# Nanobody variants against a Tat pathway signal sequence domain protein

Target, a Tat pathway signal sequence domain protein: MKNALAIIFALCCASPAIAQDTPVAPENAAAFTLELNALHPAAAGCRVTFLATNELGSQLDRASVEMALFDSAGTIDRIVTLDFRALSQGKTKVLQFELAGLDCDNVGRVLINDITACEGPDLVATACLAGLVTTTRSDIAFGA

Starting nanobody (numbered sequentially, without an antibody scheme): EVQLVESGGGLVQAGGSLRLSCVASGITFGNSETAWYRQPPGNERDWVATIARSITKYADSVKGRFTVSRDNAKNTLYLQMNSLEPEDTATYYCWDQFSDIWGQGTLVTVSS

Structure prediction before any mutation:
């Protein structure tokens, strides 16, 4: 008379074979890449083409860069500020700037003299300089 | 509204002088590259003179006769034109490189 089926529920800690998410390595070093792509003669000067890539981790609402141009003899030709405008995270943009009365063949070096604006909702002002990467597709030296 | 407004054009005899002004509103010239261009009747727009920061440059055809200057306190670009020649006849335009904005132009006519 009467029942004691002791069902010992062994709580089996059978972990399903959960692929544990390993900690994801930090995805990217923050970068703001400028490429001097080309210089083309224009009727009244020189058209300079840049590629700009935003990998800073957030929206860039404005970037502007002061550049010093040197002639082939190494003498300063001019100092200009170029407006790279807005650039979404992960975007590469082609930007072309006309430089008045400049002979494209007489440019020997382009120096990034200053970052004059680096603005975005989640950016510190130094982010563009801190992440600056430069390259050139020309034989003209380009960099900070 | 952002705009550049040229003034000072007019009719002048060869050998005469004119001073052009370009006043900016809605933007500040600052140290940016600003330039004078001109468009002769029936021809394309040609570069005349540039000032960027303190460095000035001139087209060969105007060197020694024209002087570009800028007064940042007045936000004004100037072109002093001396020893004018009939070949200087054109509409003169102000341009700001940073904003890529042009003025509407001022006509200069040099009579022989």
């Amino acid at each position: 008379m009467k029942n004691a089926l002791a069902i010992i529920f062994a709580l089996c800690c059978a972990s399903p074979a959960i692929a544990q998410d390993t900690p994801v390595a930090p995805e990217n070093a923050a970068a703001f890449t400028l490429e001097l792509n080309a210089l083309h003669p224009a009727a009244a000067g020189c058209r300079v083409t840049f590629l700009a890539t935003n990998e800073l981790g957030s929206q860039l609402d404005r970037a502007s860069v002061e550049m010093a141009l040197f002639d082939s003899a190494g003498t300063i030709d001019r100092i200009v500020t170029l407006d790279f405008r807005a650039l979404s995270q992960g975007k590469t943009k082609v930007l072309q700037f006309e430089l008045a009365g400049l002979d494209c063949d007489n440019v020997g070096r382009v120096l990034i003299n200053d970052i004059t604006a680096c603005e975005g909702p989640d950016l510190v002002a130094t982010a563009c300089l801190a992440g600056l990467v430069t390259t050139t597709r020309s034989d003209i030296a380009f960099g900070a | 509204e952002v705009q550049l407004v040229e003034s000072g054009g007019g009719l002048v005899q060869a050998g005469g002088s004119l001073r052009l002004s370009c006043v900016a509103s809605g933007i500040t010239f600052g140290n940016s590259e600003t330039a004078w261009y001109r468009q002769p009747p029936g021809n394309e727009r040609d570069w005349v003179a540039t000032i960027a920061r303190s460095i000035t440059k001139y087209a060969d055809s105007v060197k020694g006769r024209f002087t570009v200057s800028r007064d940042n306190a007045k936000n004004t670009l100037y072109l002093q034109m001396n020893s004018l020649e009939p070949e200087d006849t054109a509409t003169y335009y102000c341009w700001d490189q940073f904003s890529d904005i042009w003025g509407q132009g001022t006509l200069v006519t040099v009579s022989s």

Every structure and binding outcome here was computed, and nothing was measured.

## 1. Lysine 57 to aspartate

Swapping binder lysine 57 to aspartate was strongly disfavored by the calculation. In CDR2, the second binding loop, Lys57 had rested against target Asp77 and formed a salt bridge with it. The variant could not be placed reliably, plausibly because an attraction had become a repulsion between two acids.

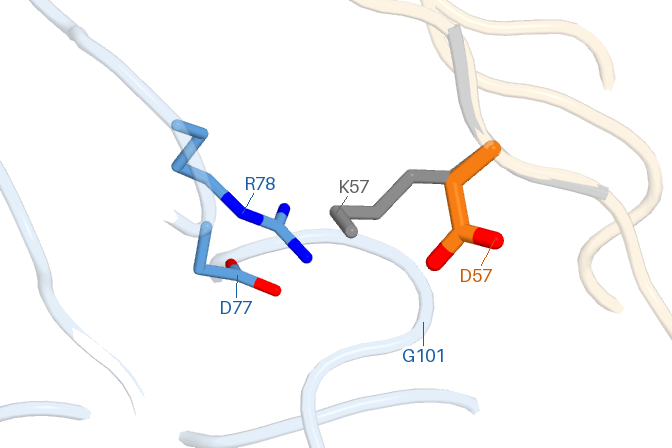
Lysine 57 to aspartate, overlaid on the parent pose near target Asp77 and Arg78, with the old side chain gray, the new one orange and target residues blue. Here and below, any dashes link polar atoms that lie close in one sampled model; the description keeps to bonds found in a majority of the models.

## 2. Asparagine 31 to aspartate, alanine 52 to serine

With binder asparagine 31 changed to aspartate and alanine 52 to serine, predicted affinity increased. In CDR2, Ala52 had only grazed target Ile79, whereas Ser52 hydrogen-bonded to its backbone. Asp31 in CDR1 brushed Ile79, where Asn31 had made no lasting contact, and binder Ile55 gained contact with target Arg78.

A small hydroxyl suits an accessible strand backbone, although neither swap was tested alone. Both entered the parent sequence.

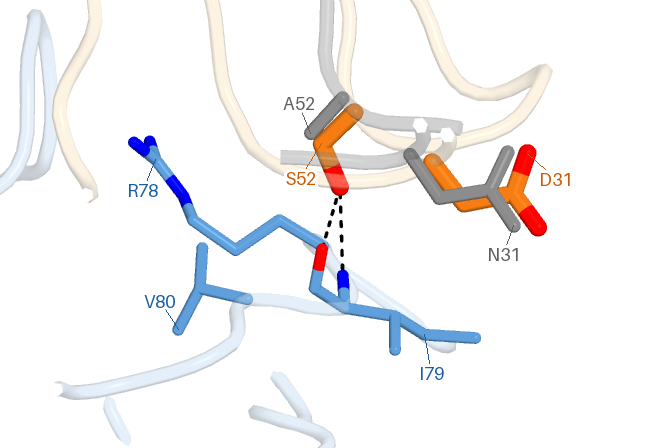
Alanine 52 to serine and asparagine 31 to aspartate, with target Arg78, Ile79 and Val80.

## 3. Glutamate 33 to tyrosine, lysine 57 to glutamine

The predicted effect of changing binder glutamate 33 to tyrosine and lysine 57 to glutamine was strongly negative. Glu33 in CDR1 had formed a salt bridge with target Arg78, leaned on Val80 and hydrogen-bonded to the Ala100 backbone. Neutral replacements could preserve neither that salt bridge nor the one from Lys57 to target Asp77, which may explain why no dependable pose emerged.

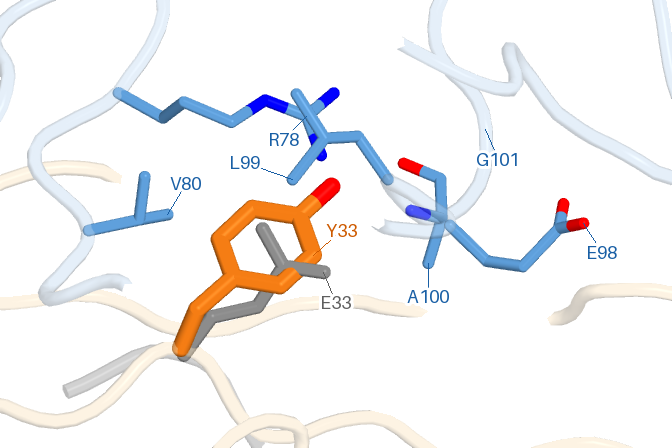
Glutamate 33 to tyrosine, overlaid on the parent pose near target Arg78, Val80 and Ala100.

## 4. Arginine 53 to histidine

The modelled interface improved when binder arginine 53 was swapped to histidine. Arg53 in CDR2 had formed a salt bridge with target Glu66 and lain against Ile79. His53 kept the Ile79 contact and hydrogen-bonded to Glu66.

A compact polar ring may serve both neighbors with less flexibility to give up than arginine. The swap was carried forward.

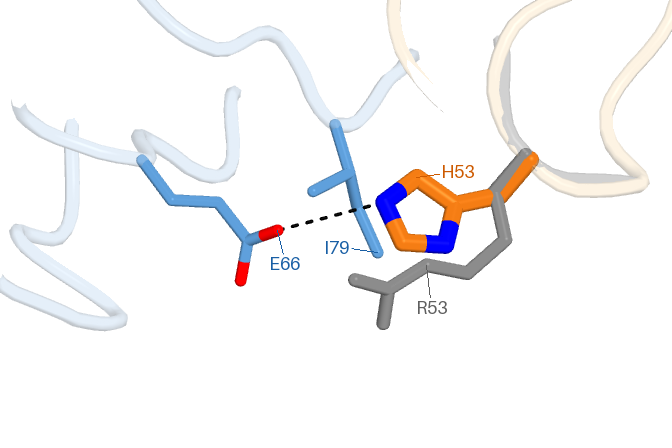
Arginine 53 to histidine, with target Glu66 and Ile79.

## 5. Histidine 53 to isoleucine, isoleucine 55 to asparagine

Changing binder histidine 53 to isoleucine and isoleucine 55 to asparagine was expected to hurt badly. Ile53, unable to hydrogen-bond through its side chain, lost target Glu66 and Ile79. Ile55 had nestled against target Ile76, Asp77 and Arg78, but Asn55 only skimmed the last two.

Binder Ser52 also lost its backbone bond, and Phe98 left target Ser64. New contacts from binder Thr50, Ser54 and Lys57 did not compensate. The polar and hydrophobic roles in CDR2 appeared not to be interchangeable.

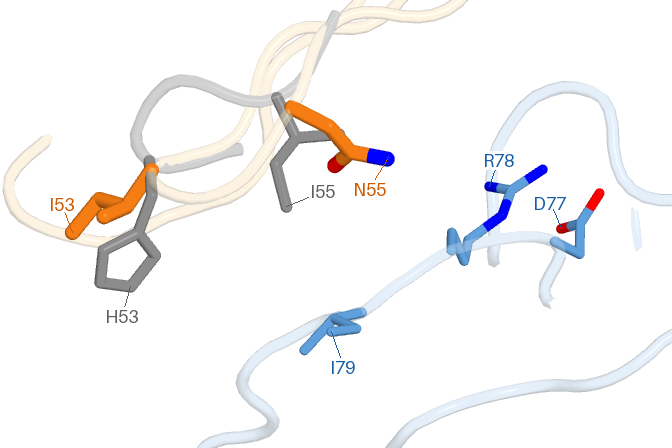
Isoleucine 55 to asparagine and histidine 53 to isoleucine, with the parent overlaid on the new pose near target Asp77, Arg78 and Ile79.

## 6. Isoleucine 55 to phenylalanine, phenylalanine 98 to glutamine

Predicted affinity decreased sharply with binder isoleucine 55 swapped to phenylalanine and phenylalanine 98 to glutamine. Phe55 kept target Ile76 and Arg78 but traded Asp77 for Ile79. In CDR3, Phe98 had covered target Ser64, Thr81 and Asp83, while Gln98 only just reached Asp83.

Binder Trp95 gained contact with target Glu98. Losing the broad ring at position 98 probably mattered, but this variant could not separate the swaps.

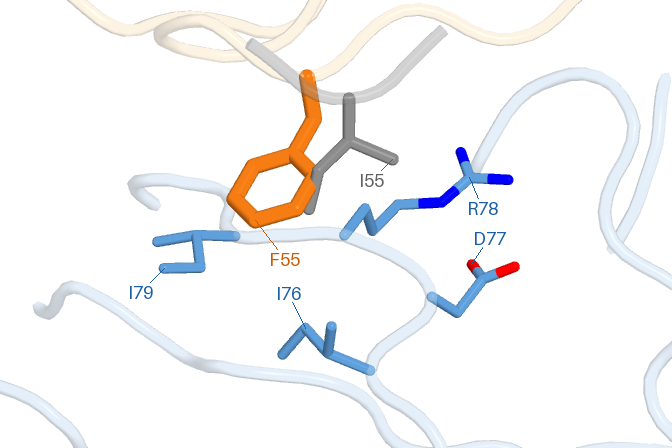
Isoleucine 55 to phenylalanine, with target Ile76, Asp77, Arg78 and Ile79.

## 7. Glutamate 33 to aspartate

The calculation disfavored binder glutamate 33 to aspartate. Asp33 kept the salt bridge to target Arg78 and the contact with Val80, but lost the hydrogen bond to the Ala100 backbone. Charge alone was evidently insufficient, and glutamate's extra methylene probably let it reach both polar partners.

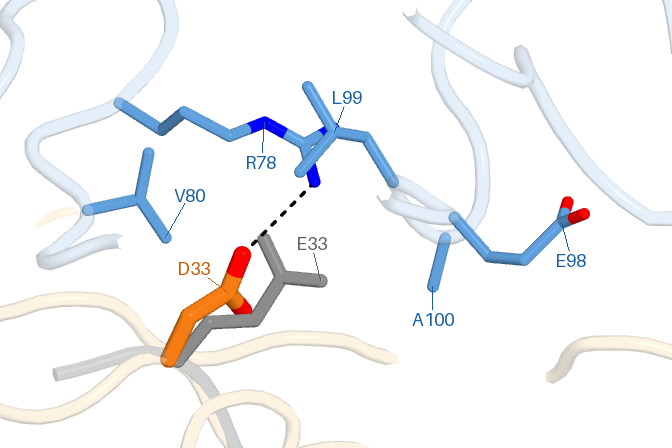
Glutamate 33 to aspartate, with target Arg78, Val80 and Ala100.

## 8. Phenylalanine 98 to lysine

Swapping binder phenylalanine 98 to lysine had a negative predicted effect. Lys98 gave up target Ser64, Thr81 and Asp83 and found no stable partner, despite being opposite in charge to Asp83. A new hydrogen bond from binder His53 to the target Ile79 backbone did not offset this. The patch seemed to suit a flat ring better than a flexible, charged chain.

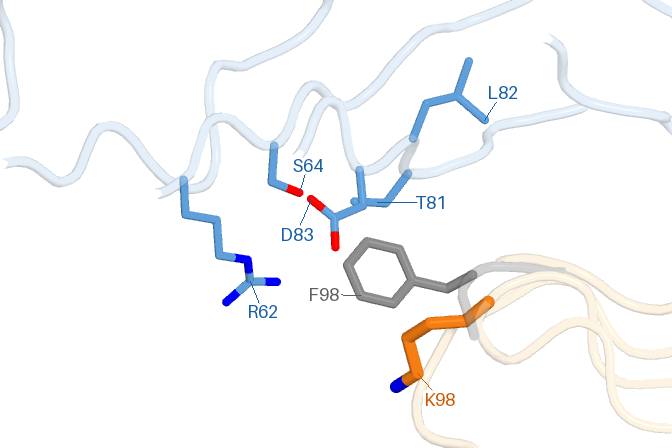
Phenylalanine 98 to lysine, with target Ser64, Thr81 and Asp83.

## 9. Aspartate 31 to glycine, isoleucine 55 to histidine

With binder aspartate 31 swapped to glycine and isoleucine 55 to histidine, the modelled interface deteriorated. Gly31 replaced a faint contact with target Ile79 with a backbone-to-backbone hydrogen bond to Thr81. His55 kept target Ile76 and Arg78 but lost Asp77.

Binder Glu33 gained target Leu99, while framework Tyr37 lost target Ala100. The lost packing, or glycine's added flexibility, may have outweighed the new bond.

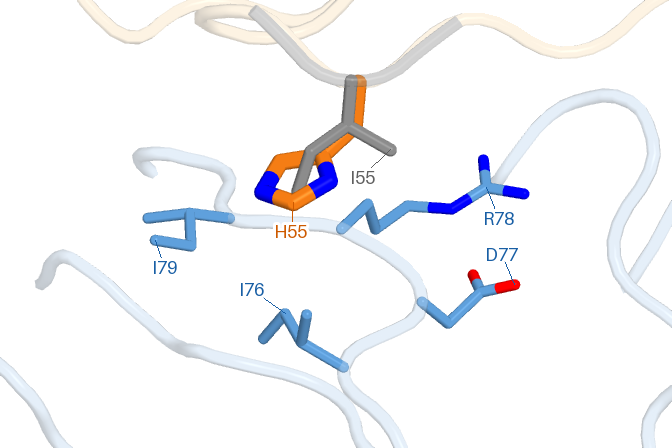
Isoleucine 55 to histidine, with target Ile76, Asp77 and Arg78.

## 10. Aspartate 31 to phenylalanine, phenylalanine 98 to arginine

The pairing of binder aspartate 31 to phenylalanine and phenylalanine 98 to arginine was expected to hurt. Phe31 lost the light touch on target Ile79, and Arg98 lost Ser64, Thr81 and Asp83. Neither settled against the target, though binder Glu33 gained target Leu99. As with lysine, a positive charge at position 98 did not replace the ring's contacts.

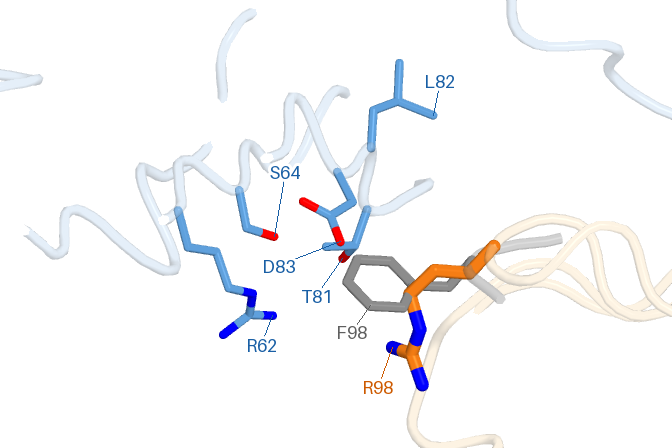
Phenylalanine 98 to arginine, with target Ser64, Thr81 and Asp83.

## 11. Serine 52 to lysine

Binder serine 52 to lysine caused a large decrease in predicted affinity. The hydroxyl that had bonded to the target Ile79 backbone was gone, and the complex could not be modelled with confidence. Since alanine and serine had both fitted, lysine was probably too large for a position so close to the target strand.

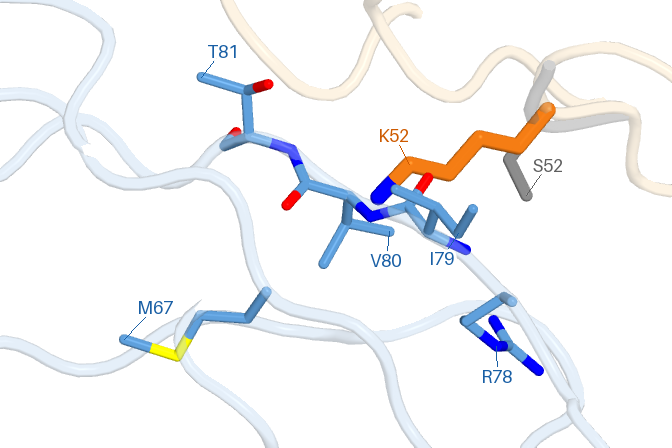
Serine 52 to lysine, overlaid on the parent pose near target Arg78, Ile79 and Val80.

## 12. Serine 52 to valine, isoleucine 55 to valine

The calculation strongly disfavored binder serine 52 to valine together with isoleucine 55 to valine. No reliable pose was found, so any explanation was tentative. Val52 added branched bulk and had no hydroxyl for the target Ile79 backbone, while Val55 offered less reach toward target Ile76, Asp77 and Arg78.

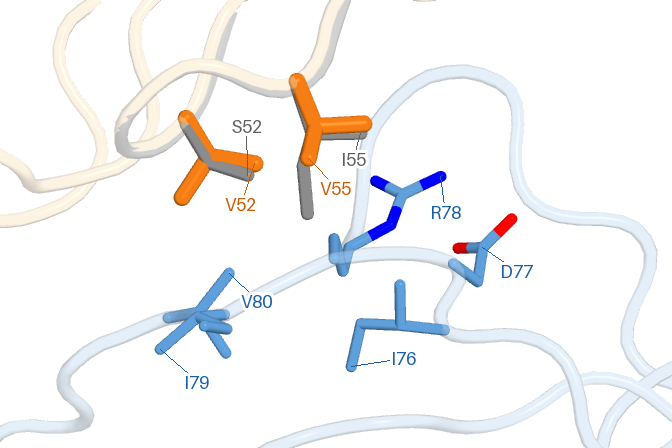
Isoleucine 55 to valine and serine 52 to valine, overlaid on the parent pose near target Ile76, Asp77, Arg78 and Ile79.

## 13. Isoleucine 55 to phenylalanine

On its own, binder isoleucine 55 to phenylalanine had a negative predicted effect. The ring again traded target Asp77 for Ile79. Binder Asp31, Thr50 and His53 gained contacts, but His53 lost its bond to target Glu66, Tyr37 lost target Ala100, and Phe98 lost target Ser64.

The larger side chain seemed to shift the whole fit. The setback was milder than in variant 6, suggesting that Gln98 had added to the damage there.

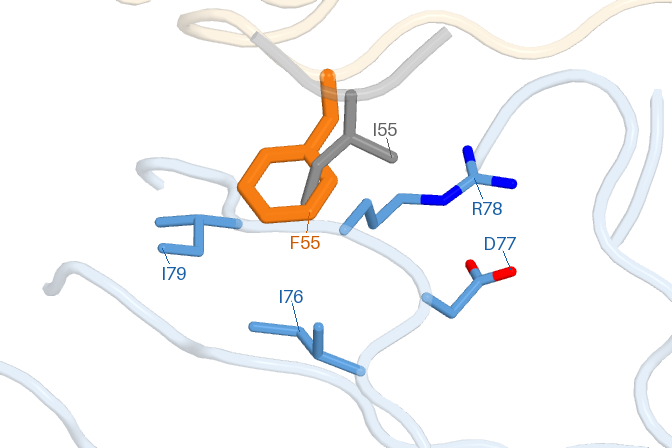
Isoleucine 55 to phenylalanine, with target Ile76, Asp77, Arg78 and Ile79.

## 14. Alanine 35 to valine, phenylalanine 98 to lysine

The modelled interface deteriorated greatly with binder alanine 35 swapped to valine and phenylalanine 98 to lysine. Lys98 again held no target residue. In CDR1, Val35 pressed against target Ala100, which Ala35 had only grazed, while binder Tyr37 lost that same partner.

Lys98 alone had cost less, so valine appeared to add a penalty, perhaps by crowding out Tyr37.

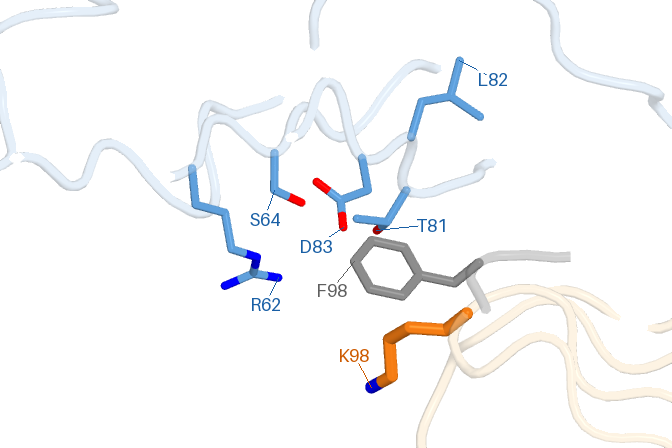
Phenylalanine 98 to lysine, with target Ser64, Thr81 and Asp83.

## 15. Glutamate 33 to isoleucine

Swapping binder glutamate 33 to isoleucine was expected to hurt severely. The variant had no trustworthy pose. Isoleucine might have suited target Val80, but its side chain could neither pair with Arg78 nor hydrogen-bond to the Ala100 backbone. Aspartate's milder penalty suggested that the negative charge mattered greatly here.

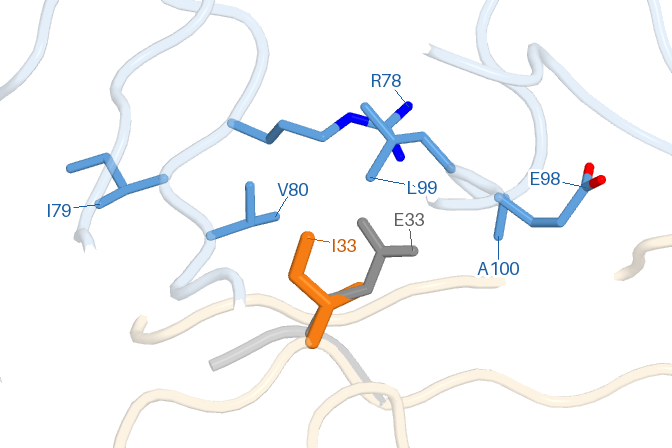
Glutamate 33 to isoleucine, overlaid on the parent pose near target Arg78, Val80 and Ala100.

## 16. Alanine 35 to tyrosine, glutamine 97 to phenylalanine

For binder alanine 35 to tyrosine with glutamine 97 to phenylalanine, the predicted effect was strongly negative. Ala35 had sat just within reach of target Ala100, and Gln97 in CDR3 had lightly touched target Val80, Thr81, Leu82, Phe97 and Glu98. The variant's placement was uncertain. Those light contacts may have marked tight spaces with no room for aromatic rings.

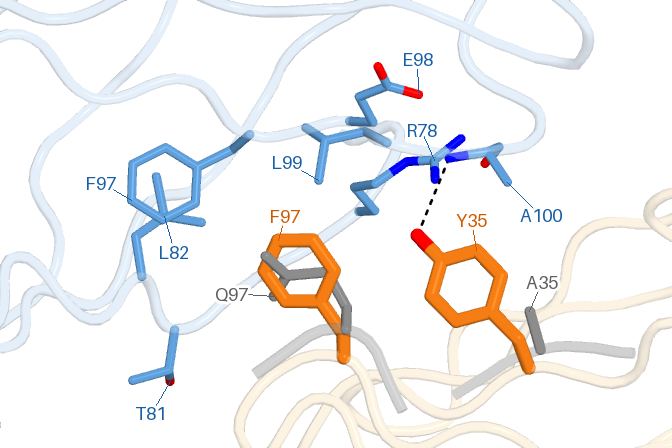
Glutamine 97 to phenylalanine and alanine 35 to tyrosine, with target Thr81, Leu82, Phe97, Glu98 and Ala100.

## 17. Threonine 34 to asparagine

Binder threonine 34 to asparagine was favored by the calculation. Neither side chain made a persistent contact with the target, so the contacts did not explain the gain. An indirect effect on the shape of CDR1, next to Glu33, was possible. Asn34 joined the parent sequence.

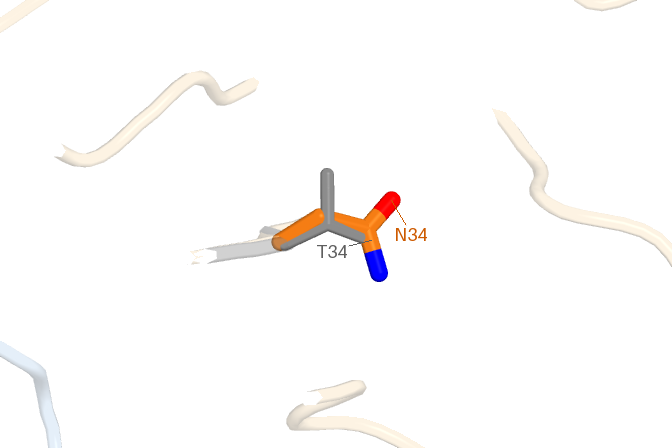
Threonine 34 to asparagine, with no target residue close enough to be drawn.

## 18. Histidine 53 to tryptophan, isoleucine 55 to methionine

Predicted affinity decreased steeply with binder histidine 53 changed to tryptophan and isoleucine 55 to methionine. Trp53 lay against target Glu66 and Ile79 but lacked histidine's hydrogen bond. Ile55 had by now spanned target Ile76 through Ile79, and Met55 dropped Asp77 from that stretch.

Binder Glu33 regained target Val80, while Trp95 lost target Ala100. Extra bulk and flexibility in CDR2 probably disturbed a close fit, though neither swap could be blamed alone.

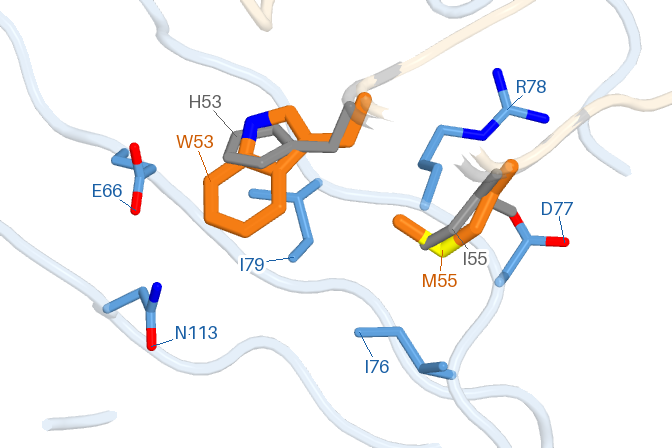
Isoleucine 55 to methionine and histidine 53 to tryptophan, with target Glu66, Ile76, Asp77, Arg78 and Ile79.

## The final design

Variant 17 was the best overall, carrying Asp31, Asn34, Ser52 and His53. The calculation strongly favored it over the starting nanobody and modelled its interface with confidence.

Final sequence: EVQLVESGGGLVQAGGSLRLSCVASGITFGDSENAWYRQPPGNERDWVATISHSITKYADSVKGRFTVSRDNAKNTLYLQMNSLEPEDTATYYCWDQFSDIWGQGTLVTVSS

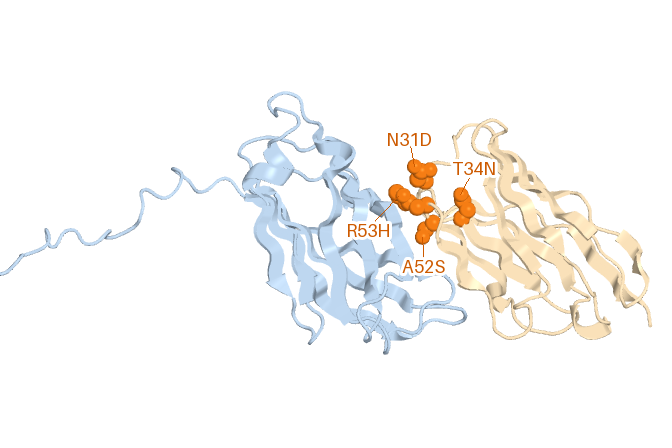
The final complex, with the target pale blue, the binder pale orange and the side chains that differ from the start as orange spheres.

## What the predictions favored for this target

The interface centered on the target stretch from Ile76 to Asp83 and the region around Ala100. The predictions favored complementary charges: binder Lys57 for target Asp77, and binder Glu33 for target Arg78, with enough length to reach the Ala100 backbone too. Small hydroxyls suited the strand, with binder Ser52 and Ser32 bonding to the backbones of target Ile79 and Thr81. Histidine was the best residue tried at binder position 53, between target Glu66 and Ile79.

Shape mattered around these polar contacts. Binder Ile55 fitted along target Ile76 to Ile79, and binder Phe98 covered target Ser64 and Thr81 to Asp83. Binder Tyr37, Trp47 and Trp95 surrounded target Ala100 but were never varied. Asn34 was favored without any direct contact.

The predictions argued against removing or reversing the charges at binder positions 33 and 57, shortening Glu33, replacing Ile55, or exchanging Phe98 for a flexible polar chain. Added bulk at positions 35 and 52 was also disfavored, as it may have been at 97, which was changed only in a pair.